The target is ATP synthase subunit delta from Gammaproteobacteria bacterium SG8_31.

Target sequence: MSEFTIVARPYAKAVFEIARDNGSLAEWAEMLAFASTVVEDPGFHSLLHSPDADPAGLAGIVIDICGERADDLQQNFIRLLAQNDRLYCLPAIGEEYARLRDAYENVADVEITSATPLSDEQKQHFATAMRKRLGKDVRLNCDVDASLIGGAIVRSGDVVIDGSVRGRLDQLAGTVTH

Starting minibinder sequence: PTEEQKAKVAALREKGRASRVDYRAKMKPLREMYANASEADKASVMKMMMNTTDNYLAEFIIIDLKIALVLQ

Predicted starting complex, target first:
């Protein structure tokens, strides 16, 4: 499987980037799972090694079984794999795609709004602290808002940590706004 | 193919040429790093070279799929 993994990587990356950019991560995962089942079938394996095998025919079998679960772009992906003699890689592509999807979805988005631009060292400090707090990797999104006067506000999901000078002044001026 | 289809394909092919230029620019310093690396560091540099190549090949695959979709 390791040699199939090397060949599968660029295909899985391509699919992942398309799926991420189009918001279709679940749909591509489902299509890859169905297509992998076809390729793993012993009858299909015999067709791959048949002297009568042709790429368009093999692609057609996989596409027909996927049915409505394979849109035009997904069908073209299957045809591309067939043309390059890579249909056997579909299970490895699916595994690598799942790995890429899991890593992407298991990264918490952390928004940092700071009074002044953060240095790379400051960004690394925030990332380290938030990884420890959240128990998973983070993706920092940094903005500047001079009205904070100083410090930063850190947001992740429902968690808000207001370490800004503006926030401290607001707390001293009265009760927390509801 | 229509003139609109030809224009879309030409744009995608130009993106492919730009991607190849970017790939070569990224790989040049990595090959130099590999040539100068200690034995302990060669594996790490090789992984960076493999990742750079994987990203380039992925972009090529995406462009190829988009061209096929335009001509469909």
């Amino acid at each position: 499987m390791s040699e199939f993994t090397i060949v599968a990587r660029p295909y899985a990356k391509a699919v992942f980037e398309i799926a991420r950019d189009n918001g279709s991560l679940a749909e591509w995962a489902e299509m890859l799972a169905f297509a992998s089942t076809v390729v793993e079938d012993p009858g299909f394996h015999s067709l791959l090694h048949s002297p009568d095998a042709d790429p368009a025919g093999l692609a057609g079998i996989v596409i027909d079984i996927c049915g409505e679960r394979a849109d035009d772009l997904q069908q073209n992906f299957i045809r591309l794999l067939a043309q390059n003699d890579r249909l056997y890689c579909l299970p490895a592509i699916g595994e690598e795609y799942a790995r890429l999807r899991d890593a992407y979805e298991n990264v918490a988005d952390v928004e940092i709004t700071s009074a002044t631009p953060l240095s790379d060292e400051q960004k690394q400090h925030f990332a380290t602290a938030m990884r420890k707090r959240l128990g998973k990797d983070v993706r920092l999104n940094c903005d500047v808002d001079a009205s904070l006067i100083g410090g930063a506000i850190v947001r992740s999901g429902d968690v808000v940590i207001d370490g800004s000078v503006r926030g401290r002044l607001d707390q001293l001026a009265g009760t927390v706004t509801h | 193919p229509t003139e609109e289809q030809k224009a879309k394909v030409a744009a995608l092919r130009e993106k492919g040429r730009a991607s190849r230029v970017d790939y070569r620019a990224k790989m040049k310093p990595l090959r130099e790093m590999y040539a100068n690396a200690s034995e302990a560091d060669k594996a790490s540099v090789m992984k960076m070279m493999m990742n750079t190549t994987d990203n380039y090949l992925a972009e090529f695959i995406i462009i190829d799929l988009k061209i096929a979709l335009v001509l469909q």

All structures and binding effects here are predictions from computed models of the interface, not measurements.

## Mutant 1: L65I and Q72N

With L65I and Q72N, predicted recognition of the target is far poorer than in the template, meaning the best design so far (here, the starting one). Leu65, on binder helix 2, rests against target Asn76, Phe77 and Leu80, while isoleucine trades Asn76 for Leu73. At the binder's tail, Gln72 lies against target Asp72, but the shorter asparagine only grazes Asn76. Binder Asp54 also loses contact with target Lys13. This mutant alone cannot divide the blame between the edits.

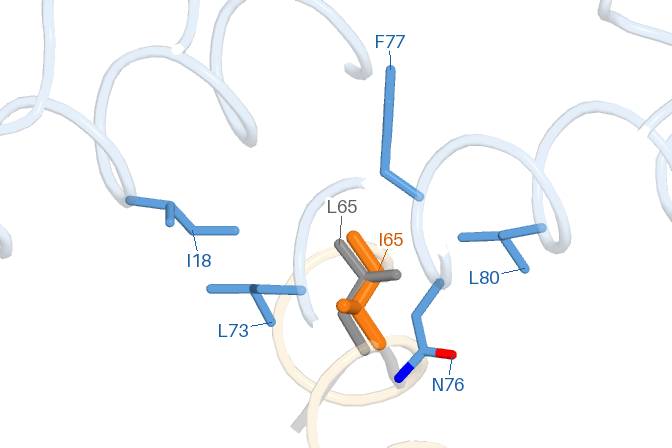
L65I among target Ile18, Leu73, Asn76, Phe77 and Leu80, with the old side chain gray, the new one orange and target residues blue. These views use one predicted model apiece and draw its polar contacts as dashes; some don't hold up in repeat predictions, and the text doesn't count them.

## Mutant 2: L69R

L69R makes predicted binding about the same, so the template stays. Binder Leu69 skims target Asp72 and Asn76, and arginine skims only Asn76, forming no salt bridge with the aspartate. Binder Asp54 again leaves target Lys13, suggesting that this contact matters little by itself.

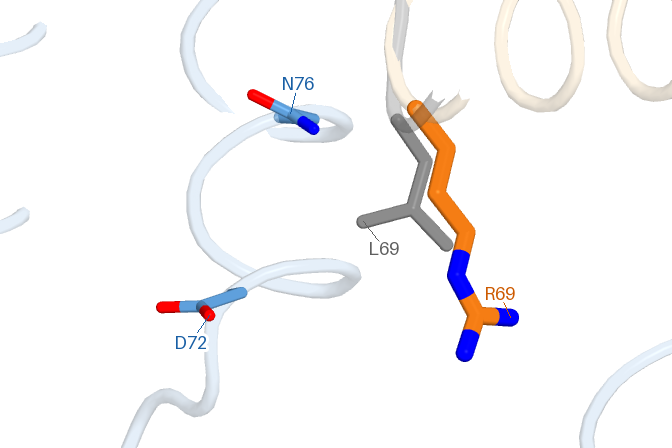
L69R beside target Asp72 and Asn76.

## Mutant 3: L65I

Alone, the L65I edit seems to hurt predicted binding. The side chain again exchanges target Asn76 for Leu73, and a new contact between binder Asp64 and target Leu80 does not compensate. Isoleucine branches closer to the backbone than leucine and may fit this template less well. The loss is smaller than in mutant 1, implying that Q72N added harm there.

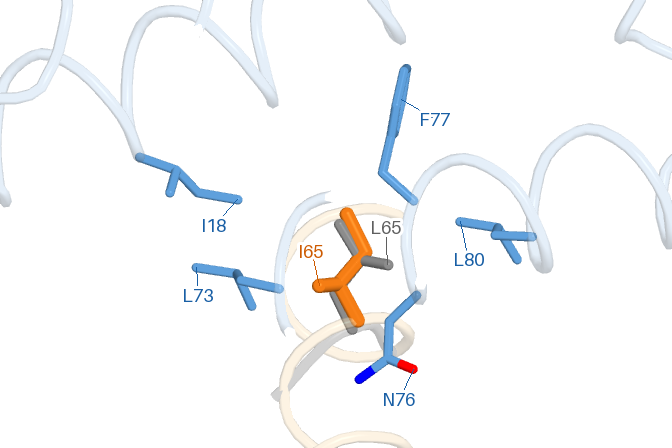
L65I among target Ile18, Leu73, Asn76, Phe77 and Leu80.

## Mutant 4: N55Q and A68N

The prediction flags N55Q with A68N for a possible large loss of affinity. Binder Asn55 hydrogen-bonds to target Lys13, whereas the longer glutamine hardly meets it, and binder Asp54 slips off the same lysine. Binder position 68 only brushes target Asn76, before and after. The missing hydrogen bond is a tempting explanation, but neither edit is isolated.

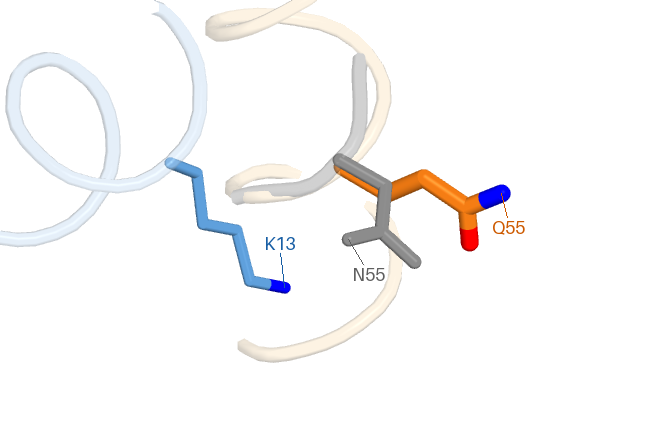
N55Q beside target Lys13.

## Mutant 5: E59Q and A68L

For E59Q with A68L, the model reports improved binding, and both edits enter the template. Binder Leu68 settles against target Asn76, which alanine scarcely reached. Binder position 59 has no consistent partner as either glutamate or glutamine. Added packing is a plausible cause, although removing a negative charge could also contribute.

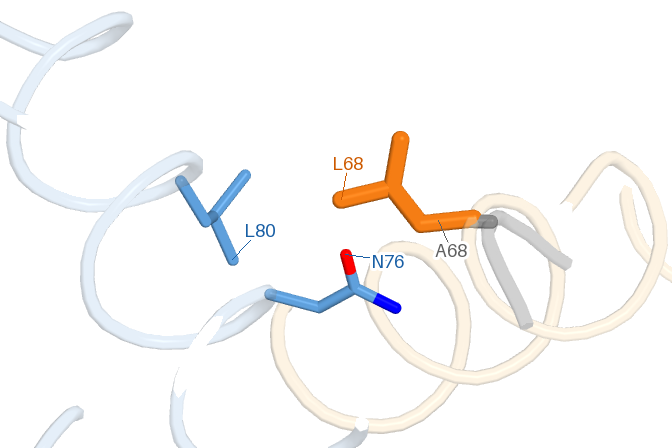
A68L beside target Asn76 and Leu80.

## Mutant 6: N55D

In the N55D mutant, predicted recognition roughly equals the template's, and the edit is not kept. The binder's hydrogen bond to target Lys13 becomes a salt bridge. Charged groups are costly to draw out of water, which may cancel the extra attraction.

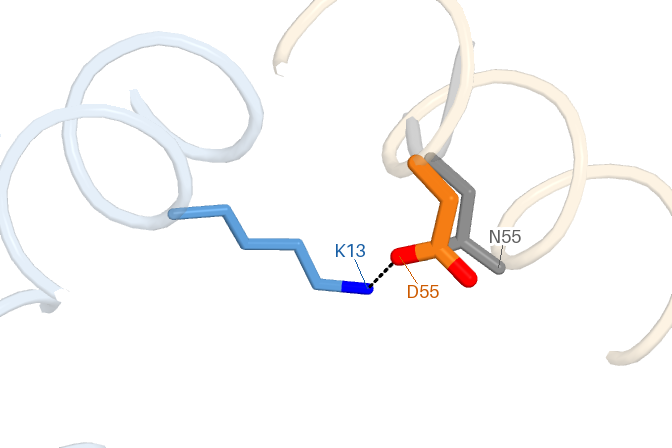
N55D beside target Lys13.

## Mutant 7: L65I

On the current template, L65I makes modelled binding essentially no different, and leucine stays. Binder Leu65 contacts target Asn76, Phe77 and Leu80, while isoleucine retains only Phe77. Compare mutant 3: an edit's cost depends on its background. Perhaps binder Leu68, now covering target Asn76, cushions the change.

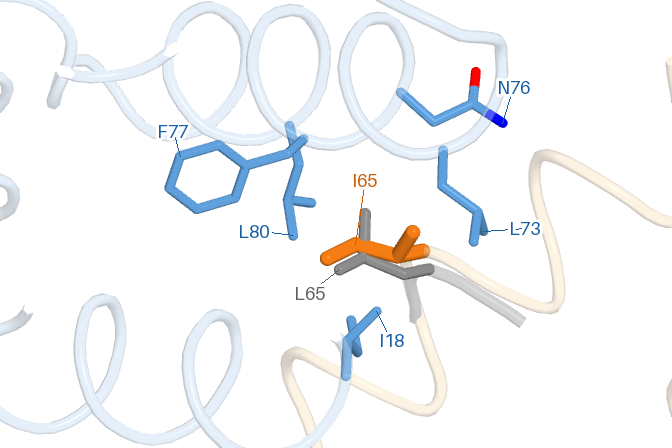
L65I among target Ile18, Leu73, Asn76, Phe77 and Leu80.

## Mutant 8: L65R

The L65R edit seems to hurt predicted binding badly. The model cannot place this binder reliably, so there are no new contacts to read. Binder Leu65 lies against the nonpolar Phe77 and Leu80 of the target, probably a poor setting for a long, charged side chain.

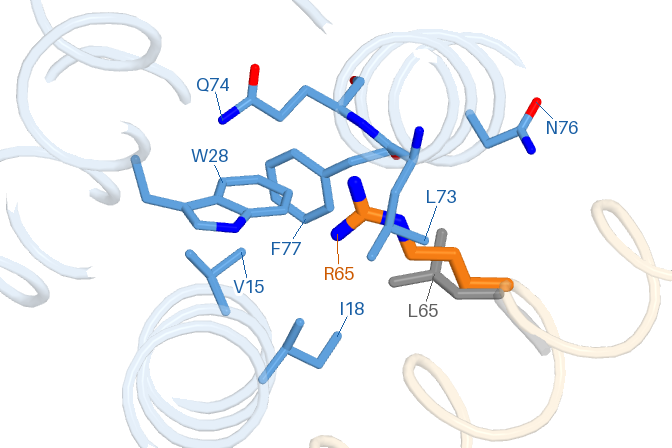
L65R laid onto the template's pose, with target residues including Ile18, Trp28, Leu73, Asn76 and Phe77.

## Mutant 9: L69Q

The prediction flags L69Q for a possible gain in affinity, and the edit joins the template. Binder Leu69 only grazed target Asn76, but glutamine hydrogen-bonds to it and leans on target Leu73. Nearby, binder Leu65 exchanges target Leu80 for Leu73, and binder Leu68 picks up Leu80. The amide appears to have a reach and bonding geometry that neither leucine nor the earlier arginine supplied.

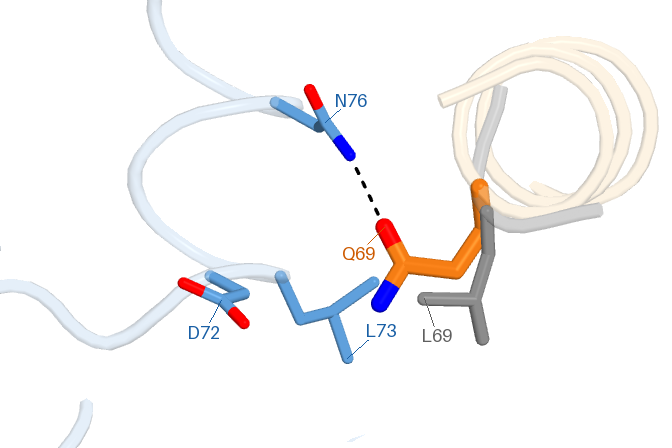
L69Q beside target Asp72, Leu73 and Asn76.

## Mutant 10: N55D

For N55D on this newer template, the model reports essentially unaltered binding. A salt bridge to target Lys13 again replaces the hydrogen bond without evident benefit, so the binder keeps Asn55.

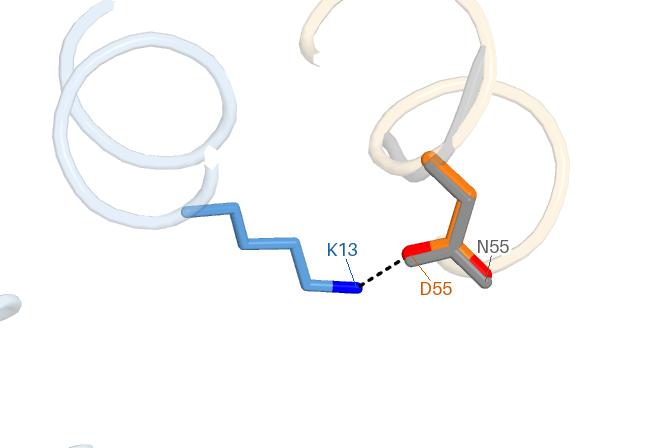
N55D next to target Lys13.

## Mutant 11: V21I

In the V21I mutant, computed recognition is level with the template's, and valine stays. Position 21 is on binder helix 1, where neither side chain keeps contact with the target, so the extra carbon presumably has nothing there to engage.

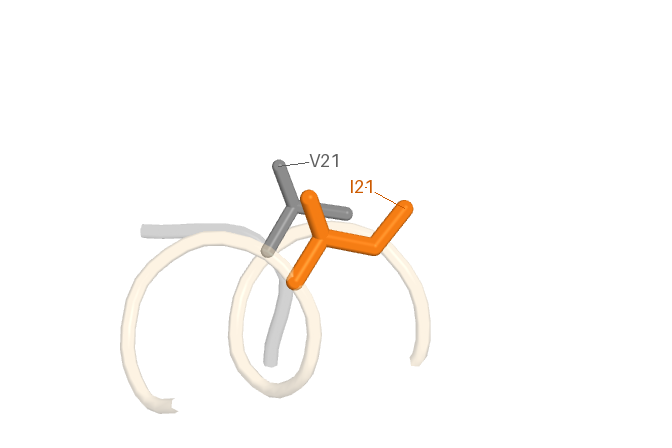
V21I, with no target residue near enough to draw.

## Mutant 12: K66F

K66F makes predicted binding stronger and is carried forward. Binder Lys66 had no lasting target contact, whereas phenylalanine lies against target Leu73. The ring probably extends the nonpolar surface that binder Leu65 already presents to that leucine. The gain comes despite losing a hydrogen bond that binder Gln59 had by now formed with target Glu17.

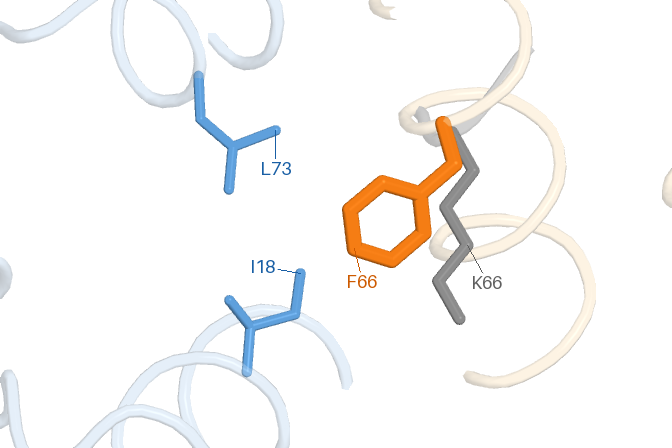
K66F beside target Ile18 and Leu73.

## Mutant 13: N51E and Q72Y

Together, N51E and Q72Y seem to hurt modelled binding severely. In the template, binder Asn51 brushes target Lys13 and binder Gln72 hydrogen-bonds to target Asn76. Neither replacement holds a target contact. The binder shifts position, and its Asp54 no longer lies against target Arg9 and Lys13. Either edit, or both, could be responsible.

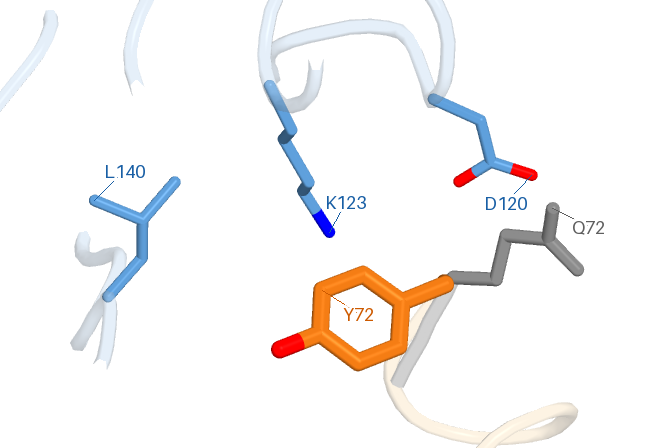
Q72Y, with the old binder laid onto the new pose, near target Asp120, Lys123 and Leu140.

## Mutant 14: Q69W

The prediction flags Q69W for a possible steep drop in affinity. Binder Gln69 contacts target Leu73 and hydrogen-bonds to Asn76, but with tryptophan no trustworthy arrangement of the complex emerges. The bulky, rigid ring may not fit where the slender amide does, though there are no reliable contacts to confirm this.

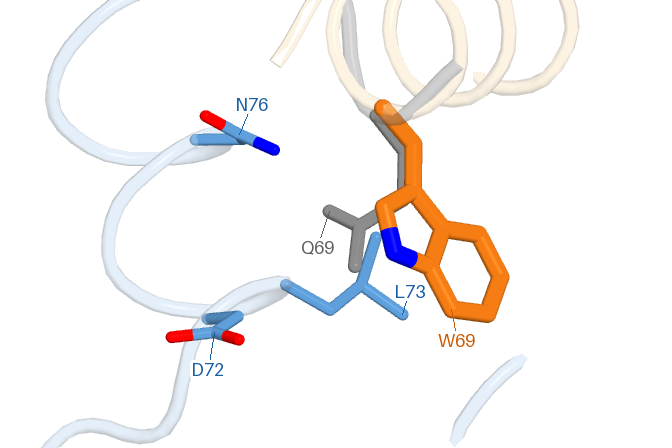
Q69W beside target Asp72, Leu73 and Asn76.

## Mutant 15: N55Y

For N55Y, the model reports little change in binding, and the template stands. Tyrosine gives up the hydrogen bond to target Lys13 and finds no stable partner, while binder Gln59 regains its bond to target Glu17. The Lys13 bond thus looks dispensable or replaceable, which weakens the tempting explanation of mutant 4.

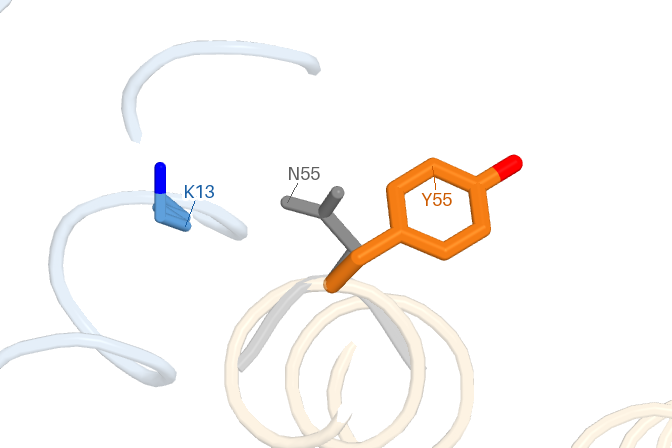
N55Y beside target Lys13.

## Mutant 16: L57V

In the L57V mutant, expected recognition is about equal to the template's, so leucine remains. Both side chains meet target Pro10, suggesting that a smaller nonpolar group suffices. Binder Asp54 loses touch with target Lys13, and binder Ile62 with target Glu17, at no apparent cost.

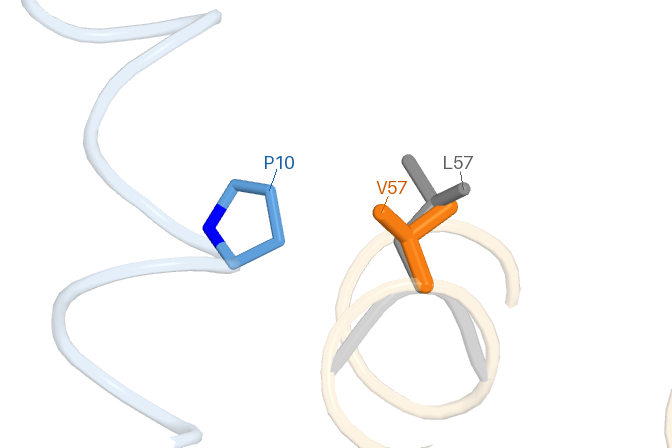
L57V beside target Pro10.

## Mutant 17: L65M

L65M makes predicted binding much weaker. Methionine keeps target Leu73 and Phe77 but reaches Ile18 in place of Asn76. Its neighbors suffer too: binder Phe66 and Gln69 both leave target Leu73, and Gln69 loses its hydrogen bond to Asn76. The longer side chain seems to unsettle the surrounding fit, so being hydrophobic is probably not enough here.

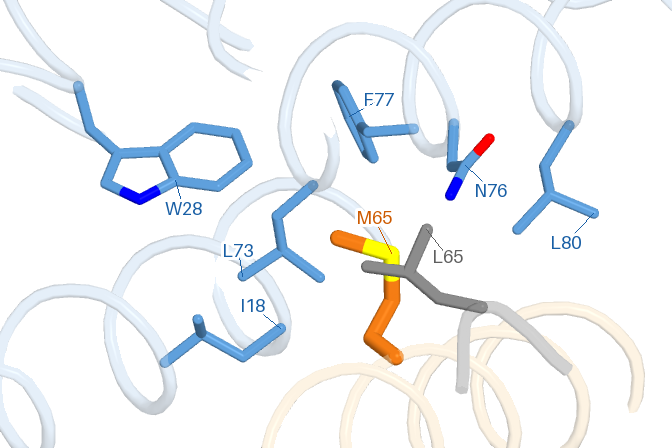
L65M among target Ile18, Trp28, Leu73, Asn76, Phe77 and Leu80.

## Mutant 18: D54S

The D54S edit seems to hurt computed binding greatly. Binder Asp54 sits against target Arg9 and Lys13 and forms a salt bridge with Arg9. The short, neutral serine only skims target Arg9, Pro10 and Lys13. Since mutants 2 and 16 shed the Lys13 contact harmlessly, lost packing and charge pairing with Arg9 are the likelier cause.

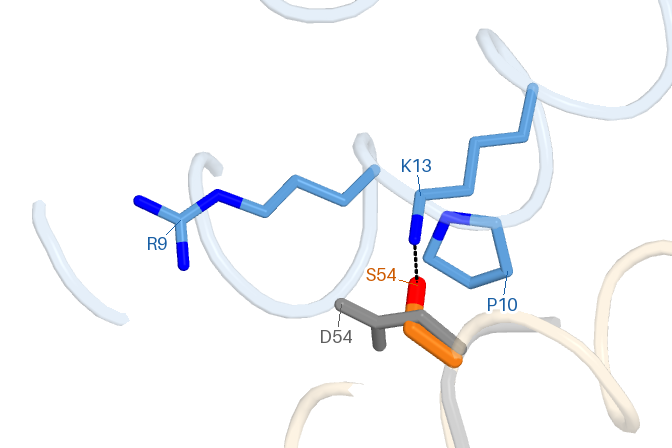
D54S beside target Arg9, Pro10 and Lys13.

## The resulting design

The best design carries E59Q, K66F, A68L and L69Q. It is predicted to bind far better than the starting design, and its interface is modelled with confidence.

Final sequence: PTEEQKAKVAALREKGRASRVDYRAKMKPLREMYANASEADKASVMKMMMNTTDNYLAQFIIIDLFILQVLQ

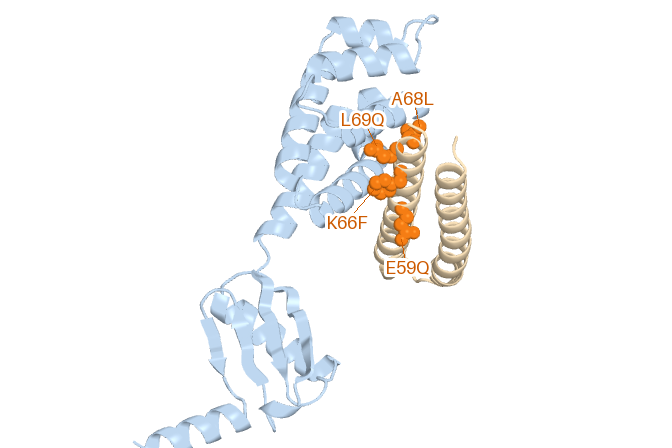
The whole final complex, with the target pale blue, the binder pale orange and side chains that differ from the start as orange spheres.

## What this target wants

The predictions favor a binder whose helix 2 spans two helical stretches of the target. Along target Arg9 to Ile18, they favor binder Asp54 paired with Arg9 and a nonpolar side chain, leucine or valine, at binder position 57 against Pro10. Binder Ala58, Ile61 and Ile62 cover the surface around target Ala14, though no edit tests them. Binder position 55 is permissive, with asparagine, aspartate and tyrosine faring alike.

Along target Leu73 to Leu80, the predictions favor binder Leu65 against Phe77, an aromatic Phe66 on Leu73, and the amide of Gln69 hydrogen-bonded to Asn76. Binder Leu68 covers target Asn76 and Leu80, although its benefit is not separated from that of E59Q. Binder Asp64 also rests on target Leu80, and binder Gln72 hydrogen-bonds to target Asn76.

In the binder, the predictions argue against arginine or methionine at 65, tryptophan at 69 and serine at 54. Isoleucine at 65 is neutral at best. Replacing Gln72 also looks risky, as does combining N55Q with A68N, but that evidence comes only from paired edits.